Designing an antibody against a bacterial PH domain-containing protein

A tryptophan on a helix marks the binding site of this bacterial PH domain-containing protein, with two aspartates farther along the chain and a glycine-rich loop nearby. Our binder is an antibody Fv. All structures and binding effects here come from computation, not experiment.

Target: MSKQSRFLCIGGFLNGSAVKDQGDSFICVENGKQVSYHKKEIFHQDSWHQDYYVCETTTEQQARNWVYDIRTD

Starting antibody: VH: QVQLVQSGAEVKKPGSSVKVSCKASGYTFTSASISWVRQAPGQGLEYLGIIYPSLNLINYNEKFKGRVTITADKSTSTAYMELSSLRSEDTAVYYCAREKRTLAPGKPYSAVWGQGTMVTVSS VL: DVVMTQSPLSLPVTLGQPASISCRSSQSDNYIEIEPLAYWFQQRPGQSPRRLIYKTSNRDSGVPDRFSGSGSGTDFTLKISRVEAEDVGVYYCMQDLYSQWTFGQGTKLEIK

Backbone model:
Amino acid sequence: MSKQSRFLCIGGFLNGSAVKDQGDSFICVENGKQVSYHKKEIFHQDSWHQDYYVCETTTEQQARNWVYDIRTD
Amino acid sequence: QVQLVQSGAEVKKPGSSVKVSCKASGYTFTSASISWVRQAPGQGLEYLGIIYPSLNLINYNEKFKGRVTITADKSTSTAYMELSSLRSEDTAVYYCAREKRTLAPGKPYSAVWGQGTMVTVSS
Amino acid sequence: DVVMTQSPLSLPVTLGQPASISCRSSQSDNYIEIEPLAYWFQQRPGQSPRRLIYKTSNRDSGVPDRFSGSGSGTDFTLKISRVEAEDVGVYYCMQDLYSQWTFGQGTKLEIK
Repeated sequence: MSKQSRFLCIGGFLNGSAVKDQGDSFICVENGKQVSYHKKEIFHQDSWHQDYYVCETTTEQQARNWVYDIRTD
Repeated sequence: QVQLVQSGAEVKKPGSSVKVSCKASGYTFTSASISWVRQAPGQGLEYLGIIYPSLNLINYNEKFKGRVTITADKSTSTAYMELSSLRSEDTAVYYCAREKRTLAPGKPYSAVWGQGTMVTVSS
Repeated sequence: DVVMTQSPLSLPVTLGQPASISCRSSQSDNYIEIEPLAYWFQQRPGQSPRRLIYKTSNRDSGVPDRFSGSGSGTDFTLKISRVEAEDVGVYYCMQDLYSQWTFGQGTKLEIK
């Protein structure tokens, strides 16, 4: 199985950016404040899934909804 | 077909506010972002901010943070940009633009721009 | 803050000849190794901007194959293999980093 090399960030200042593997989590400094992103496997309604970096301020439901929306059209 | 239709031209006095609308059609409104960009006469493009309706996420250009407010009404598929404390330097054509991002394999999608809204700020 | 610097700012070209526009991003420090990607827009006289190239090298739907994008790191290039009369306009590069769009100054392409 091929390993995922790039991970889309969801929420926060990095929303929509793709990053290399940062492990389970990483911290981004934005406007002098630390914001964490955590690797999450996201399943969506058609059982397709992928790993993402989700901002600490973004709920799992918001992240799932966004993943579904960016895939459906 | 994807379409963004903006509200009509406005003439404003310094110190007032303007609110430009951008009605989207031809796609699922929450599946894409709406960005706002302006262009002063004879000048280049300047980014104002972006809204991701499905995330309730808004990011602003720091230059305009505090004067610009971007919102969306999902029930009418309409995004809004309001610029307050207007100055003559804010005279510009204001554009909304749709962009959809994906990591999943699929069709490339096109960015679509609205027709522009001329805002003139004069004494 | 990211700055996108375009060169040249004015580009007179003979019809049927190639054209090349360069864009350089001031971002040299990738804190979290974000892939640097560029976008290219065309604005014909009196029209709204139109995206030509996304993610450095991918043509948008309906963009002629005479347009191509390339680049890596901080340096990006838009090429037109054979300029046509309809290509007159202003060309902008853009980088989307940290949910901030940064445009270059624009390159005015004219037929001489």

H: and L: mark heavy- and light-chain residues, numbered sequentially along each chain; target residues have no prefix. Each mutant is compared with the parent sequence, the best design so far.

Q: Is H:S31→M/L:Y98→R/L:S99→R a predicted improvement over the parent sequence?

A: No, it's a step backward. In the parent, H:S31 hydrogen-bonds to D73, L:Y98 rests against F13 and L14, and L:S99 bonds to the backbone of F13 and N15. Arginines may suit that partly greasy loop poorly, but the mutant has no reliable pose to confirm this.

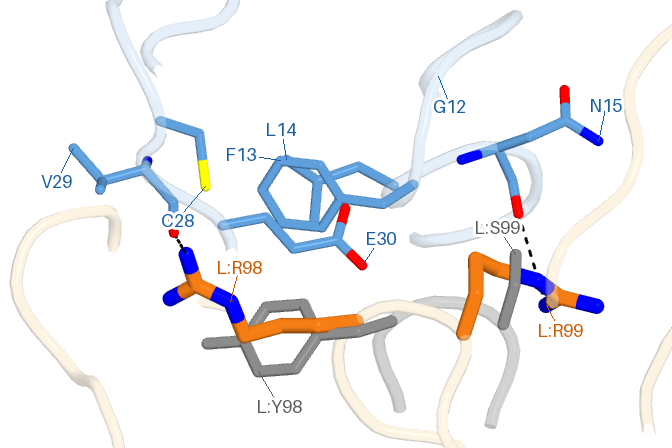
L:S99→R and L:Y98→R near F13, L14 and N15, with old side chains gray, new ones orange and target residues blue. Only one of the repeated predictions is pictured each time, with dashes for its possible hydrogen bonds; the discussion ignores those that don't recur across predictions.

Q: Can H:Y52→R/L:I32→L/L:Y98→W out-bind the parent sequence?

A: No, it is predicted to fall far short. H:Y52 normally lies against N15, and L:I32 against hydrophobic L14, V19 and F26. The new charge or the bulkier ring at L:98 could be responsible, though the mutant's placement is uncertain.

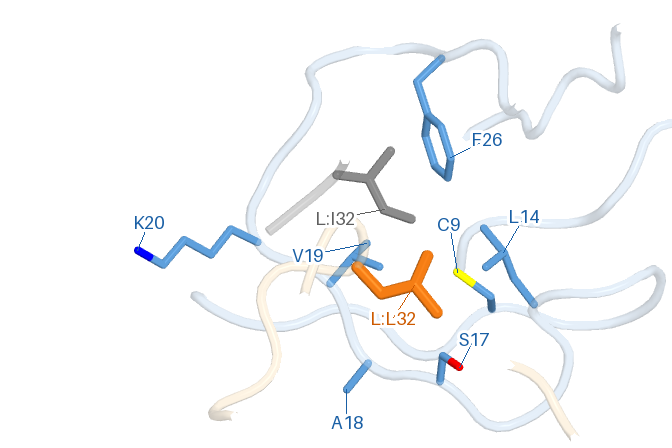
L:I32→L, laid onto the earlier pose, near L14, V19 and F26.

Q: If we introduce H:L55→W/L:Y31→I/L:Y98→L/L:S99→F, should we expect improvement?

A: No, expect a large decline. H:L55 fits against I10, Q62 and W66, whereas L:Y31 only grazes the target. Large rings may crowd H:55 and L:99, but no dependable structure emerges.

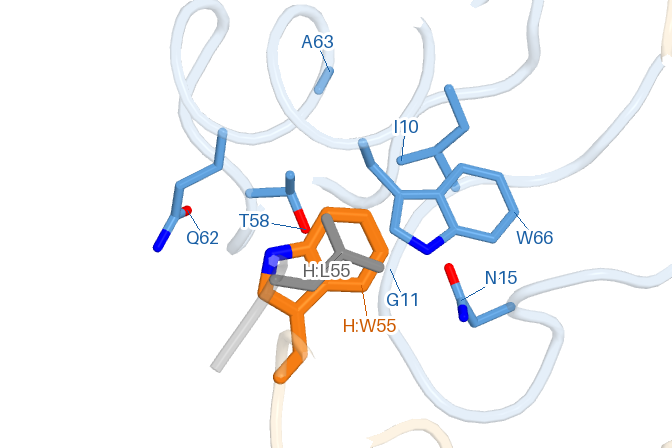
H:L55→W near I10, Q62 and W66.

Q: Is H:K100→R/H:S110→D/L:I32→L expected to increase affinity?

A: Yes, an increase is expected, and all three carry forward. L:L32 keeps the contacts with L14, V19 and F26, trading a backbone hydrogen bond to Q22 for packing. Yet H:R100 loses the lysine's salt bridge to D73, L:E35 loses its bridge to R6, and H:110 has no steady contact either way. These contacts do not explain the gain.

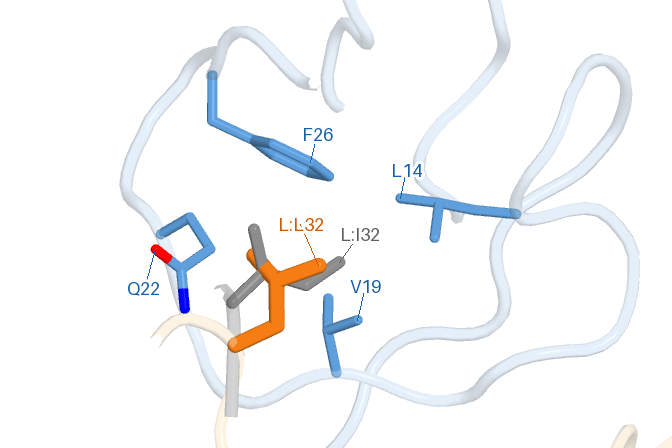
L:I32→L near L14, V19, Q22 and F26.

Q: Is H:L55→I/H:A104→R/H:P105→L/L:Y98→I a predicted improvement?

A: No, it's a long step backward, with no trustworthy pose. H:A104 and H:P105 have no steady contacts to lose. Isoleucine, which branches close to the backbone, may fail to reproduce the fit of H:L55 against W66 or L:Y98 against F13.

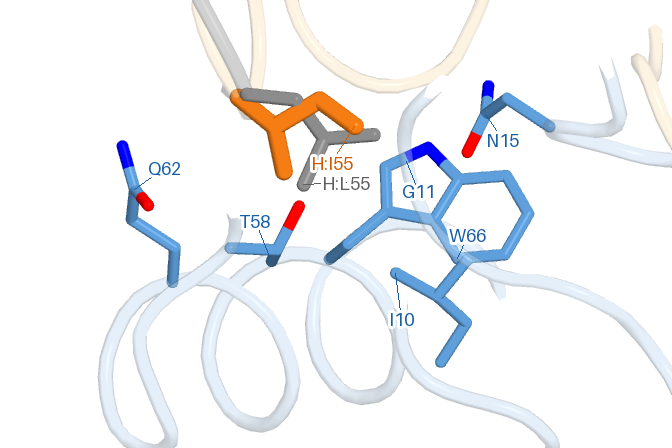
H:L55→I near I10, Q62 and W66.

Q: Can H:A104→L/L:Y31→E/L:D96→E out-bind the parent sequence?

A: No, the prediction is a tie, so the parent stays. H:L104 newly reaches R71, and H:R100 and H:R101 gain hydrogen bonds to the target backbone. L:E31 loses the tyrosine's faint contacts, while L:96 remains unengaged. Added contacts need not improve a design.

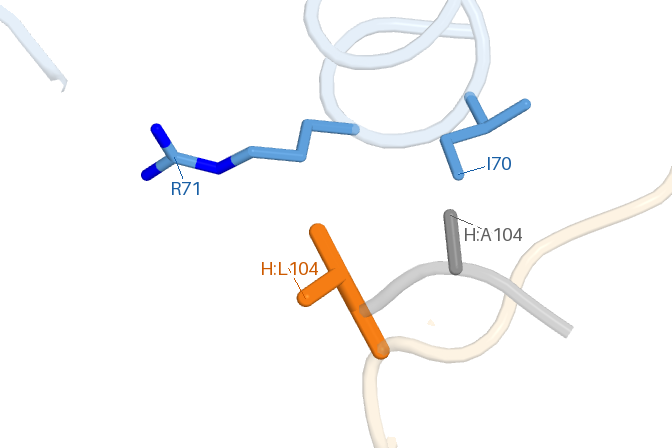
H:A104→L near I70 and R71, with the old binder laid onto the new pose.

Q: If we introduce L:Y31→L/L:S99→M, should we expect improvement?

A: No, expect no meaningful change; neither mutation is kept. Methionine settles against F13 and N15, which this parent's serine only brushes, and L:31 stays peripheral. A flexible, uncharged side chain seems tolerated at L:99.

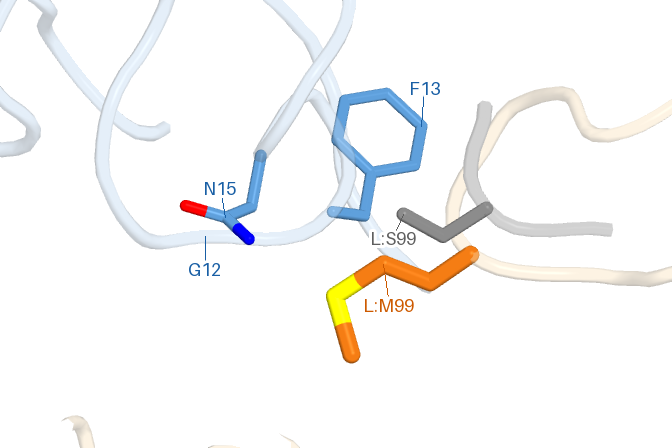
L:S99→M near G12, F13 and N15.

Q: Is H:Y52→N/H:L55→D/H:L103→Y/L:L32→F expected to increase affinity?

A: No; a large decrease is expected. All four replaced residues provide packing, including H:L103 against L8. Putting a charged aspartate beside I10 and W66 is plausibly costly, although the complex cannot be modelled with confidence.

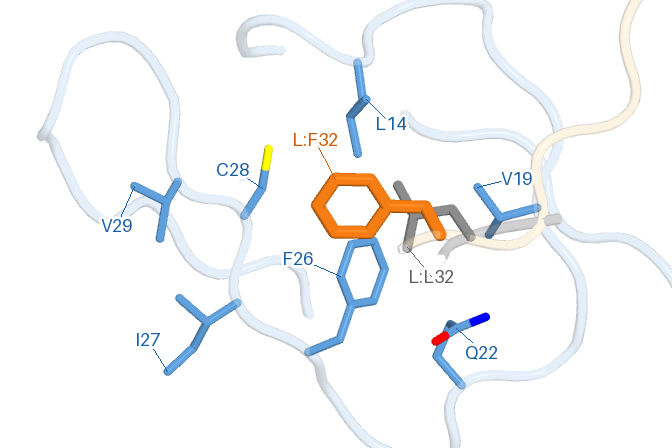
L:L32→F near L14, V19 and F26.

Q: Is H:G106→P/L:E33→D a predicted improvement?

A: No, it's on par, and the parent stands. The shorter acid at L:33 preserves both the salt bridge to K20 and the backbone hydrogen bond to R6. H:106 has no steady contact before or after.

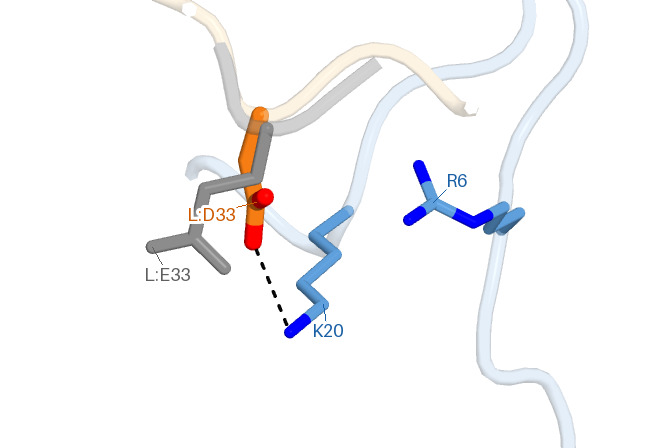
L:E33→D near R6 and K20.

Q: Can H:R101→Y/L:Y98→F out-bind the parent sequence?

A: Yes, it is predicted to, and both are kept. In CDR-H3, H:R101 merely skims I70, whereas tyrosine lies against L8, W66 and I70; H:L103 also gains a backbone hydrogen bond with I70. L:F98, lacking the hydroxyl, keeps L14 and exchanges F13 for C28. A ring probably suits the hydrophobic surface around W66, but either mutation could supply the gain.

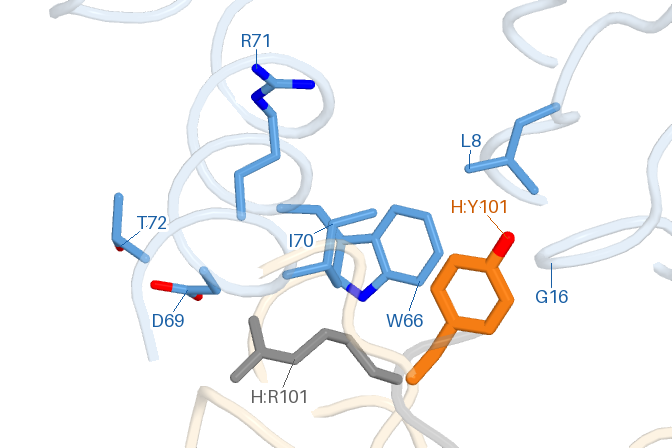
H:R101→Y near L8, W66 and I70.

Q: If we introduce H:Y52→F/L:L32→I/L:S99→R, should we expect improvement?

A: No, expect a decline. The first two mutations preserve their contacts, but L:R99 loses the serine's hydrogen bonds to the F13 backbone, and H:N59 loses its bond to G12. That makes arginine the likeliest cause.

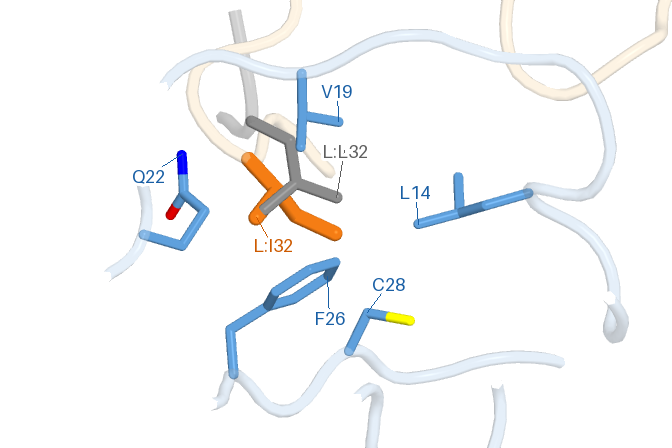
L:L32→I near L14 and F26.

Q: Is H:Y52→W/H:L57→R/H:N59→G/L:L32→Y expected to increase affinity?

A: No; a steep decrease is expected, and the pose is unresolved. In the parent, H:Y52, H:L57 and H:N59 line the loop from G11 to N15. Larger residues may not fit there, and glycine has no side chain to bond with G12.

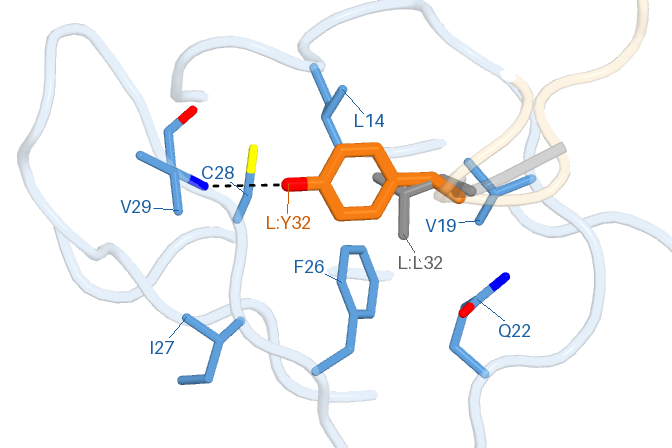
L:L32→Y near L14, V19 and F26.

Q: Is L:Y31→I/L:E35→D a predicted improvement?

A: No, it's a step backward, even though L:D35 forms a salt bridge with R6, which the glutamate hardly reaches. L:I31 gives up the tyrosine's glancing contacts with I27, C28 and V29 and just brushes Q22. Losing the ring may matter, but the contacts offer no clear explanation.

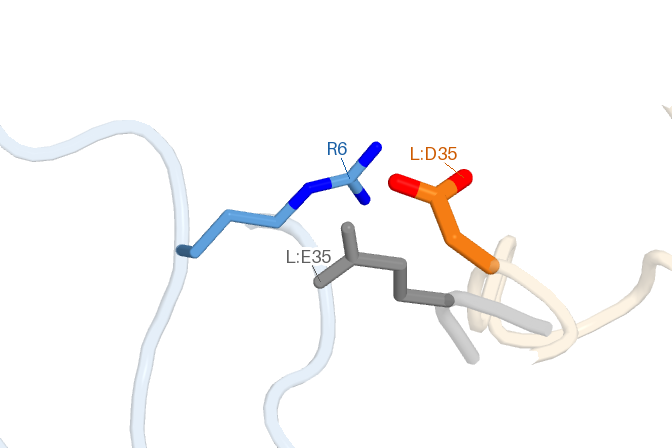
L:E35→D near R6.

Q: Can H:T28→K/H:T102→S/H:P105→G/H:G106→D out-bind the parent sequence?

A: Yes, the prediction says it can, and all four carry forward. Where H:T28 has no steady contact, lysine forms a salt bridge with D69 and a hydrogen bond to T72; H:S54 also bonds to D69. In CDR-H3, H:S102 and H:L103 lose hydrogen bonds to I70, H:G105 grazes L8 and G16, and H:D106 stays unengaged. Charge pairing is a plausible explanation, though lysine is not tested alone.

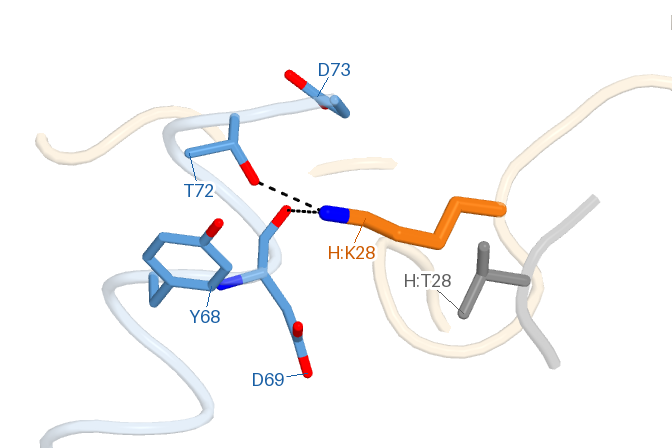
H:T28→K near D69, T72 and D73.

Q: If we introduce H:Y52→F/L:L32→I/L:F98→M, should we expect improvement?

A: Yes, improvement is expected, and all three are kept. H:F52 retains N15 and adds W66. Flexible L:M98 retains F13, L14 and C28 and adds E30, while L:I32 gives up the leucine's hydrophobic contacts. The first two mutations also appear in a poorer mutant with L:S99→R, so a mutation cannot be judged from one combination.

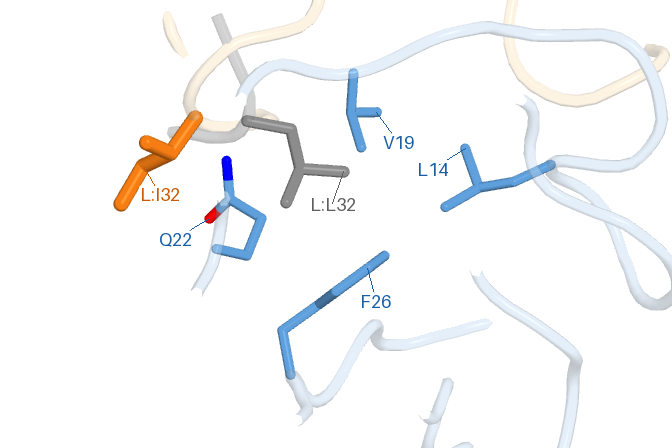
L:L32→I near L14, V19, Q22 and F26.

This mutant is the best design overall, predicted to bind far better than the start.

Final antibody: VH: QVQLVQSGAEVKKPGSSVKVSCKASGYKFTSASISWVRQAPGQGLEYLGIIFPSLNLINYNEKFKGRVTITADKSTSTAYMELSSLRSEDTAVYYCARERYSLAGDKPYDAVWGQGTMVTVSS VL: DVVMTQSPLSLPVTLGQPASISCRSSQSDNYIEIEPLAYWFQQRPGQSPRRLIYKTSNRDSGVPDRFSGSGSGTDFTLKISRVEAEDVGVYYCMQDLMSQWTFGQGTKLEIK

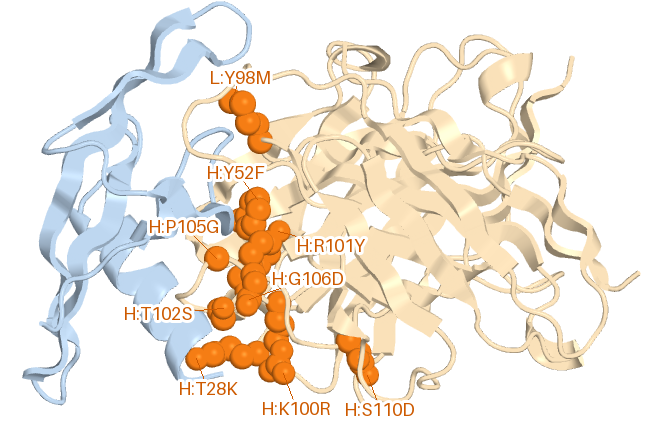
The final complex, with the target pale blue, the binder pale orange and side chains that differ from the start as orange spheres.

The predictions favor hydrophobic cover around W66: leucine at H:55, phenylalanine at H:52 and tyrosine at H:101, with H:L103 against W48, I70 and R71. At acidic D69 and D73, they favor positive charges at H:28 and H:100, supported by small hydroxyl side chains at H:30, H:31 and H:54. Along the loop from G11 to N15, they favor leucine at H:57, methionine or phenylalanine at L:98, and small polar residues, H:N59 and L:S99, that bond to the target backbone.

The substitutions to avoid are less certain, because each comes with other mutations. Those seen only in mutants predicted to bind worse include tryptophan, isoleucine or aspartate at H:55; arginine, asparagine or tryptophan at H:52; arginine, tryptophan, leucine or isoleucine at L:98; arginine or phenylalanine at L:99; and aromatic rings at L:32. Overall, the predictions favor closely fitted, uncharged side chains around W66 and F13, with positive charge facing the target's acidic end.